# Binding an open strand edge on an Asp23/Gls24 protein

The exposed edge of a β-strand poses an awkward chemical problem. Its backbone needs hydrogen-bond partners in precise register, while the side chains around it mix grease with charge. Our target, an Asp23/Gls24 family envelope stress response protein from Actinomycetes, offers such an edge at V90 and V92. A neighbouring helix presents the hydrophobic V69 and A73 alongside the positive R70 and R77. Nearby lie the acidic D94 and the nonpolar loop residues F65 and M34.

Every structure and outcome here is computed, so all statements about binding are predictions rather than measurements.

Target sequence: MAEQPGKQQTATPADIVAEAVGSVPGVAGLHSGMFGEVGTYLPGRRVSGVRLSEGVTEVHVTLHFGAPVRQTAAQIRDVVATMVGGRVDVTVEDVVAPGYELDTEGSSRA

Starting design, a 76-residue minibinder: GPRRYSDDERIRAAAEFQIAMRPLQPALRVIYDFPDDGRGDRLPAIRVEIPAGAPTPPSAEVERRIREFEEEYARQ

Folding the sequences together gives this model.
């Protein structure tokens, strides 16, 4: 019986960090590095963009174009430091267009 | 002061450079490192990269624009 599987699951430090980083304004998402090398391996899954070491946490992100890069990186550091202690290294791996128009077939006449 | 651009202006110029170069070299990346060395805020290390094996090798024009960007903004 799988009645309460989510209730039995404990969020790991990597999960908590990733959720908090993803909520910072200007962050488009976590980034796993050019070769997928940045992440935390867990039983049956992986948290991208977060690497936890003794005394150092690395966070790699993609930002939206127009986000204030230095201020956003500082917010990420500040938020993560309240959760893990120690040093927090932030890397902005990419900046993506803020929302170029999608290809839609939204013809209004027909 | 004696500097031409603030750090925020340099960072914004780098992000705009990456977007503007996309039609010419879509694989071009601008990467910002903000290491925490315990001494407070540091100027980011800004890197311009084209990964090896990109489908389109950089043209002479692309190489020139990268050099001009680095001279203008990366070495302040």
């Amino acid at each position: 019986m799988a009645e309460q599987p989510g209730k039995q699951q404990t969020a790991t430090p990597a999960d908590i960090v990733a959720e908090a980083v993803g909520s910072v304004p200007g962050v488009a998402g976590l980034h796993s590095g050019m070769f997928g090398e940045v992440g935390t391996y867990l039983p049956g899954r992986r948290v991208s963009g977060v690497r936890l070491s003794e005394g150092v946490t690395e966070v790699h992100v993609t930002l939206h174009f127009g986000a204030p890069v230095r201020q956003t990186a500082a917010q990420i550091r500040d938020v993560v430091a309240t959760m893990v202690g120690g040093r927090v290294d932030v890397t902005v791996e990419d900046v993506v267009a803020p929302g170029y128009e999608l290809d839609t077939e939204g013809s209004s006449r027909a | 002061g004696p500097r031409r651009y603030s750090d925020d202006e340099r960072i914004r110029a780098a992000a705009e450079f990456q977007i503007a170069m996309r039609p010419l070299q879509p694989a071009l990346r601008v990467i910002y490192d903000f290491p925490d060395d315990g001494r407070g805020d540091r100027l980011p290390a800004i890197r311009v990269e084209i990964p090896a094996g990109a489908p389109t090798p950089p043209s002479a024009e692309v190489e020139r624009r990268i050099r001009e960007f680095e001279e203008e903004y990366a070495r302040q």

The binder pairs its first strand with the target's edge through Y32 and F34, and the loop that follows reaches target R77 and V88. Its first helix runs past target R70, F65 and D94. Each candidate mutates the incumbent, the best design so far, and is compared with it. All mutations are in the binder.

## The binder's strands

I19→E + V30→I + F34→Y comes out far behind in the prediction, with no reliable pose. In the incumbent, I19 on the first helix rests against target F65. On the first strand, V30 grazes target V92 and E93, while F34 nestles among target V69, R70, A73 and V90. Putting a charge against F65 or a hydroxyl into that pocket could be costly, but the effects cannot be separated here.

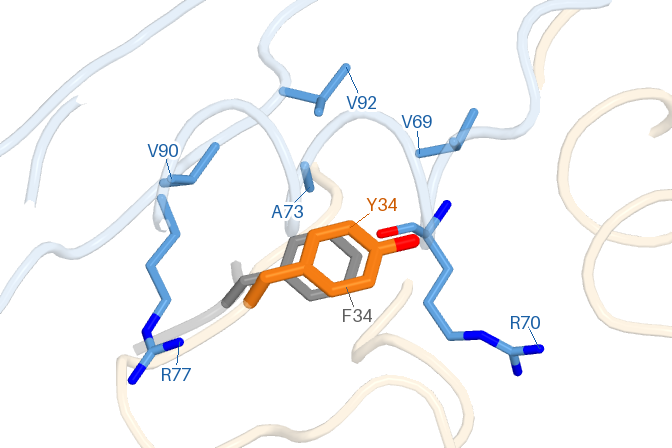
F34→Y beside target V69, R70, A73, R77, V90 and V92, with the old side chain in gray, the new one in orange and target residues in blue. These views use one predicted model apiece and draw its polar contacts as dashes; the discussion ignores those that don't recur across predictions.

E49→D, on the second strand, is predicted to be tolerated, with about no change. The glutamate only brushes target M34, and the shorter aspartate makes no lasting contact. So marginal a touch seems to contribute little, and the starting design remains the incumbent.

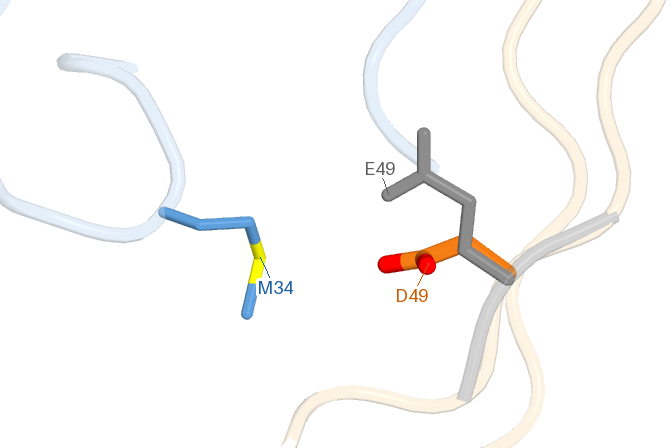
E49→D near target M34.

F34→Y on its own is predicted to be damaging. Tyrosine still lies against target V69, A73 and V90 and keeps the backbone pairing with V90. However, it loses the packing on target R70 and the hydrogen bond from its backbone to target R77. The pocket appears closely fitted to phenylalanine, so even an added hydroxyl may unsettle the residue.

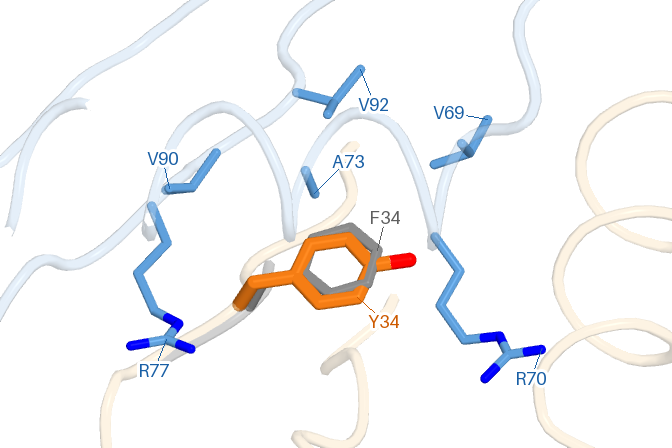
F34→Y among target V69, R70, A73, R77, V90 and V92.

## Where the first strand meets the loop

Y32→F + D36→Q + D37→H falls behind in the prediction. Phenylalanine preserves Y32's packing on target V69 and V92 and its backbone pairing. In the loop, Q36 retains the hydrogen bonds to target V88 and D89 but stops packing on V88. H37 skims target R87, where D37 had no steady partner, and binder R22 gains a salt bridge to target D94. Removing negative charge near target R77 and R87 may be the cost, though no mutation is isolated.

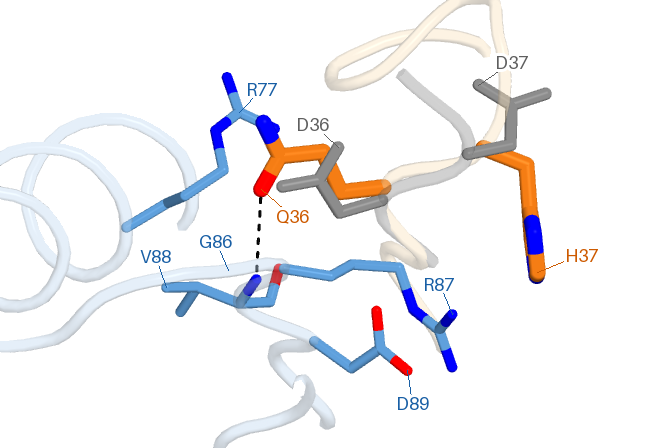
D36→Q + D37→H beside target R77, G86, R87, V88 and D89.

D36→E is predicted to be severely damaging and yields no dependable complex. The aspartate fits against target R77, R87 and V88, hydrogen-bonding to V88's backbone while its own backbone bonds to target D89. Glutamate keeps the charge but, like glutamine, is a methylene longer. That suggests reach matters here, and charge alone is not enough.

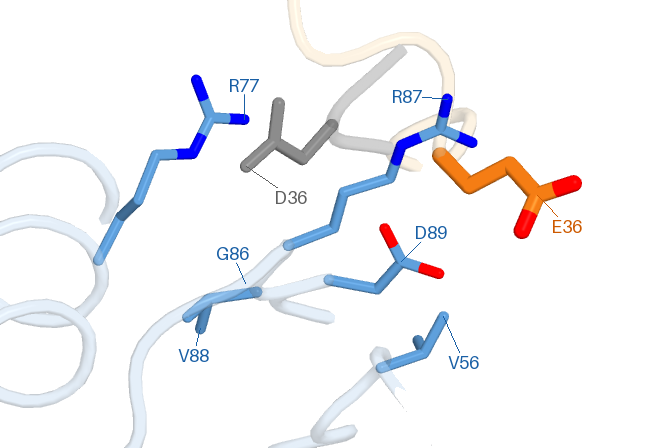
D36→E laid onto the incumbent's pose, near target R77, R87, V88 and D89.

With F34→L, the candidate lands far behind, and the prediction cannot settle on a pose. Leucine is hydrophobic but lacks the broad, flat ring that spans target V69, R70, A73 and V90. Taken with the tyrosine result, this points to a pocket that selects for shape as well as greasiness.

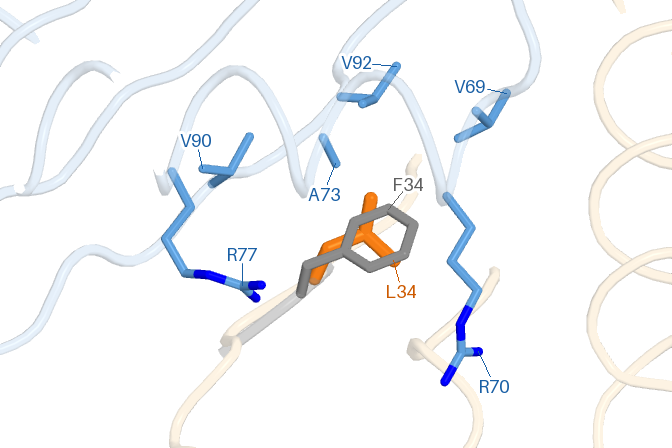
F34→L among target V69, R70, A73, R77, V90 and V92.

## The first helix and the strand beside it

D7→E + D8→E + I19→V, all on the first helix, comes out well behind in the prediction. Both aspartates originally form salt bridges with target R70. E7 keeps its bridge and adds packing, while E8 loses steady contact. The smaller V19 still touches target F65, which binder A15 now reaches too. A looser hold on R70 or reduced bulk against F65 might contribute, but these modest changes do not readily explain so large a drop.

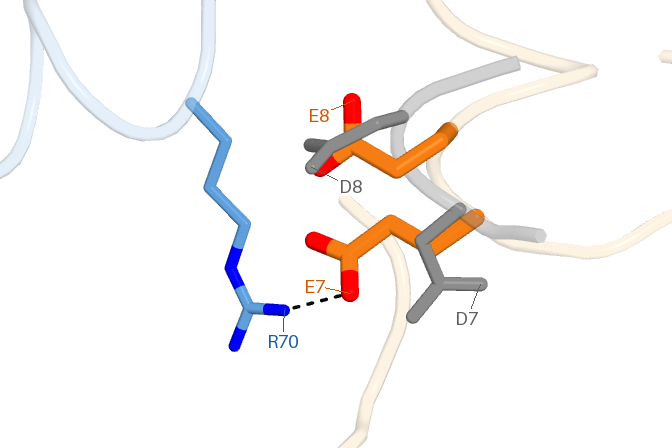
D7→E + D8→E beside target R70.

R12→V + R22→N + D33→I is predicted to be heavily damaging, leaving the binder without a credible placement. The helix arginines do little directly in the incumbent: R12 has no stable contact, and R22 only grazes target A97. On the strand, D33 hydrogen-bonds to target T91, which isoleucine's side chain cannot do. Valine and asparagine also suit helices less well than arginine, so either the interface or the fold could be suffering.

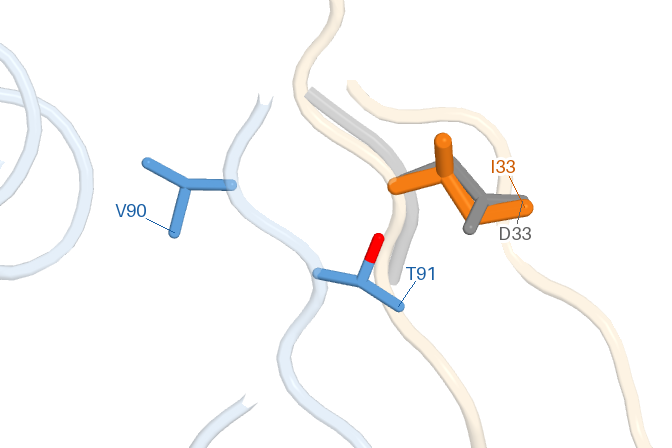
D33→I beside target V90 and T91.

Q18→R, on the first helix, comes out ahead in the prediction. Glutamine's hydrogen bond to target D94 becomes a salt bridge, as a long, positive side chain now meets the carboxylate. Elsewhere, binder F34 adds packing on target V92, and the backbone of binder G40 bonds to target R77. The charge pairing plausibly helps seat the wider interface. This candidate becomes the incumbent, carrying R18 forward.

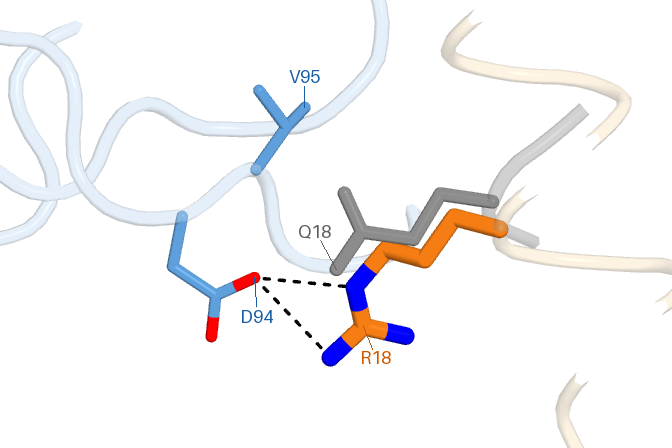
Q18→R beside target D94 and V95.

The prediction puts I31→Q + Y32→F + P35→R far behind, in a shifted pose. On the strand, Q31 adds a hydrogen bond to the packing I31 made on target E93, and F32 keeps the tyrosine's contacts. In the loop, R35 lies against target D89 but lacks the proline's backbone bond to target R77. Binder D7 picks up a salt bridge to target R70, yet D36 lets go of target V88 and G40 of target R77. Proline's rigidity may hold this loop in register, although the mutations are not tested apart.

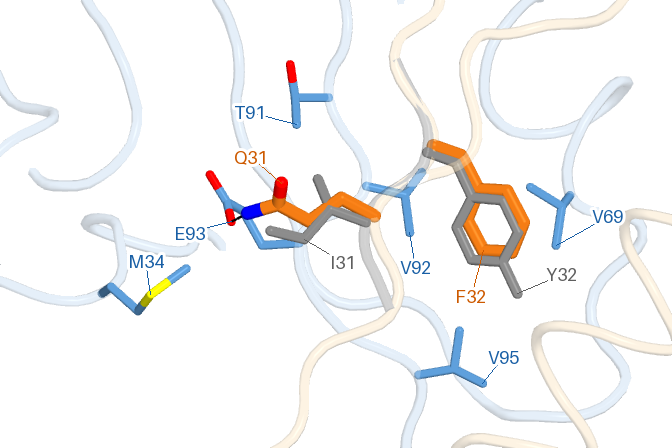
I31→Q + Y32→F near target M34, V69, T91, V92, E93 and V95.

R18→K is predicted to be strongly damaging despite conserving the charge. The pose shifts, and lysine pairs with the target's E19 in place of D94, while binder F34 loses its packing on target V92. Arginine's flat guanidinium group can engage a carboxylate in ways that lysine's compact amine cannot, which may be what keeps the helix aligned on D94.

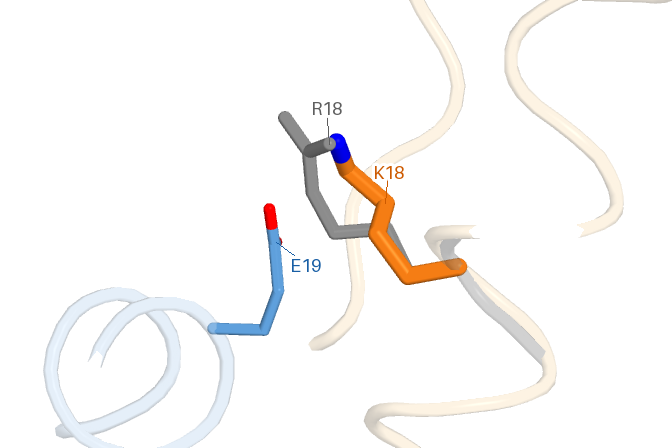
R18→K near target E19, with the old binder laid onto the new pose.

## The helix face toward R70 and F65

D8→E + I11→L + A15→Q is predicted to be advantageous. E8 maintains the salt bridge to target R70, while L11 only skims R70, where isoleucine packed on it and on target V69. The striking change is at position 15. Alanine made no steady contact, but glutamine lies against target F65, V69 and V95 and hydrogen-bonds to the backbone of target G66 and A67.

Binder R12 and E16 also settle against target F65, and D7 forms a salt bridge to target R70. In exchange, binder D41 gives up its bridge to R70, and G40 its bond to target R77. Q15 looks the likeliest source of the gain, since its stem covers nonpolar surface and its amide satisfies exposed backbone, but no candidate isolates it. All three mutations join R18 in the new incumbent.

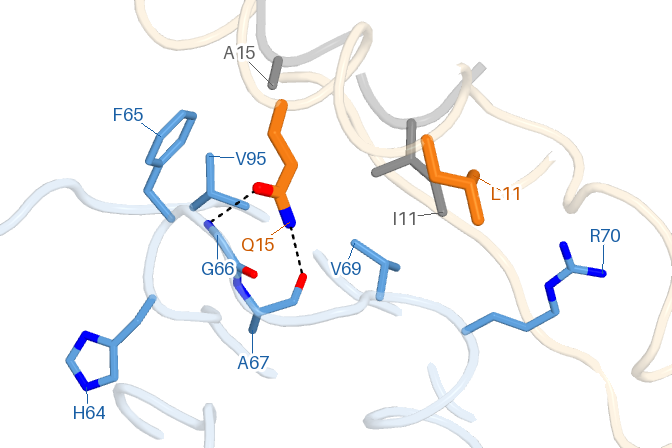
A15→Q + I11→L beside target F65, G66, A67, V69, R70 and V95.

E8→I drops far behind in the prediction, and the binder adopts a different pose. The salt bridge to target R70 disappears, leaving isoleucine in only glancing contact with target V69 and V95. Aspartate and glutamate can each make that bridge, so an acid here probably helps orient the helix.

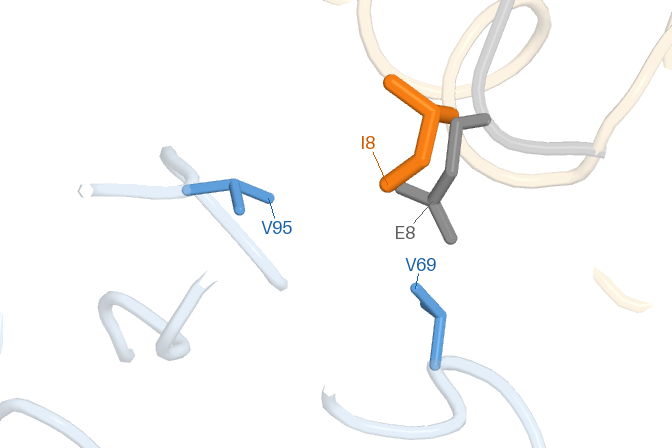
E8→I near target V69 and V95, with the old binder laid onto the new pose.

For R18→V + I19→S + P35→W, the predicted damage is large, and no trustworthy pose emerges. Valine cannot supply R18's salt bridge to target D94 and may not reach target V95. Serine offers little to replace I19's hydrophobic packing on target F65 and V95. Tryptophan removes the proline whose backbone bonds to target R77. Any of these losses could matter.

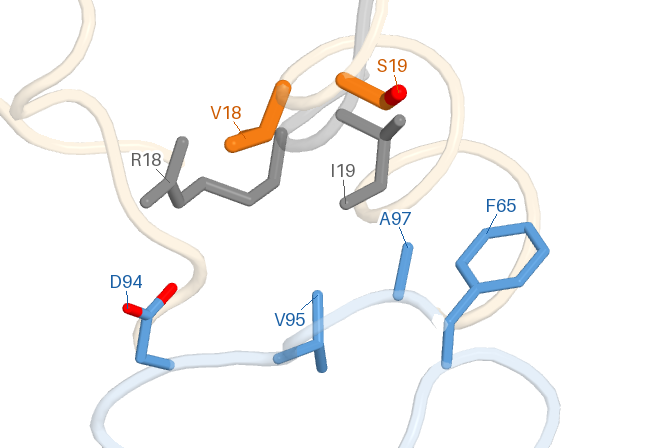
R18→V + I19→S laid onto the incumbent's pose, near target F65, D94, V95 and A97.

## The flank around target M34

E8→Q + R12→K + R29→K comes out far behind, with no convincing predicted arrangement. In the incumbent, E8 pairs with target R70 and R12 leans on target F65. R29, on the first strand, packs on target M34 and D94 and forms a salt bridge with the latter. The mutations look mild, but they neutralize the acid and remove guanidinium groups suited to stacking and ion pairing. Their individual shares are unknown.

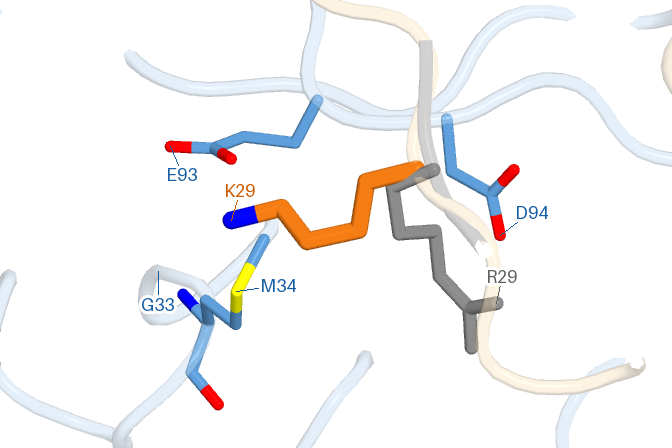
R29→K laid onto the incumbent's pose, near target G33, M34, E93 and D94.

E49→K, on the second strand, is predicted to be damaging. Lysine packs on target M34 just as glutamate does in the incumbent, so the contacts do not explain the setback. Since aspartate was tolerated earlier, the reversal of charge may be responsible. The incumbent stays.

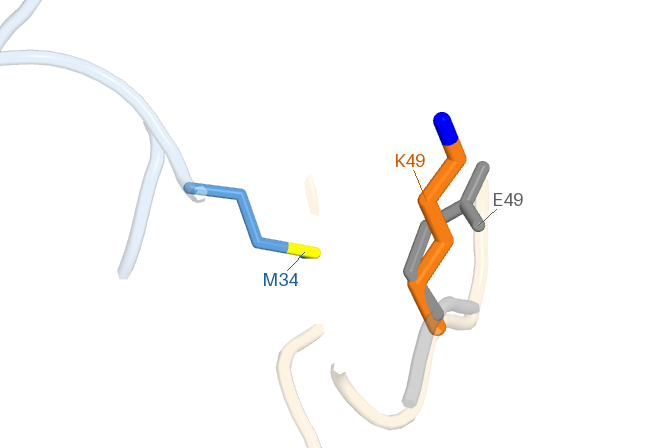
E49→K beside target M34.

## What this target wants

The best design overall carries D8→E + I11→L + A15→Q + Q18→R. It comes out far ahead of the start in the prediction, with a confidently modelled interface.

Final design: GPRRYSDEERLRAAQEFRIAMRPLQPALRVIYDFPDDGRGDRLPAIRVEIPAGAPTPPSAEVERRIREFEEEYARQ

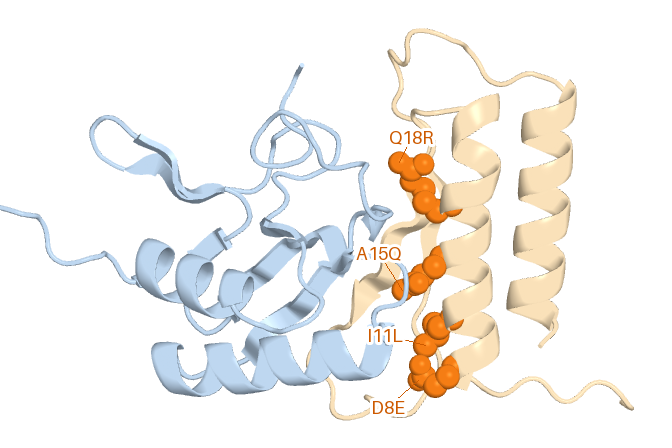
The final complex, with the target in pale blue, the binder in pale orange and side chains that differ from the start as orange spheres.

The predictions favor a binder strand paired with target V90 and V92, with an aromatic ring at position 32 and phenylalanine at 34 filling the pocket beside target V69 and A73. In the following loop, they favor a short aspartate at 36, against target R77 and V88. Proline at 35 also seems worth keeping, though it was changed only in combination.

Along the helix, they favor acids at positions 7 and 8 facing target R70, and arginine at 18 facing target D94. The best design also places glutamine at 15 against the target's G66 and A67 backbone, hydrophobic I19 on target F65 and V95, and R29 on target D94. The case for those residues, as for D7, rests on contacts and combined mutations.

The predictions disfavor tyrosine or leucine at 34, a longer acid at 36, isoleucine in place of the acid at 8, and lysine at 18 or 49. At this site, matching a residue's charge or hydrophobicity is often not enough, because its length and shape appear to matter too.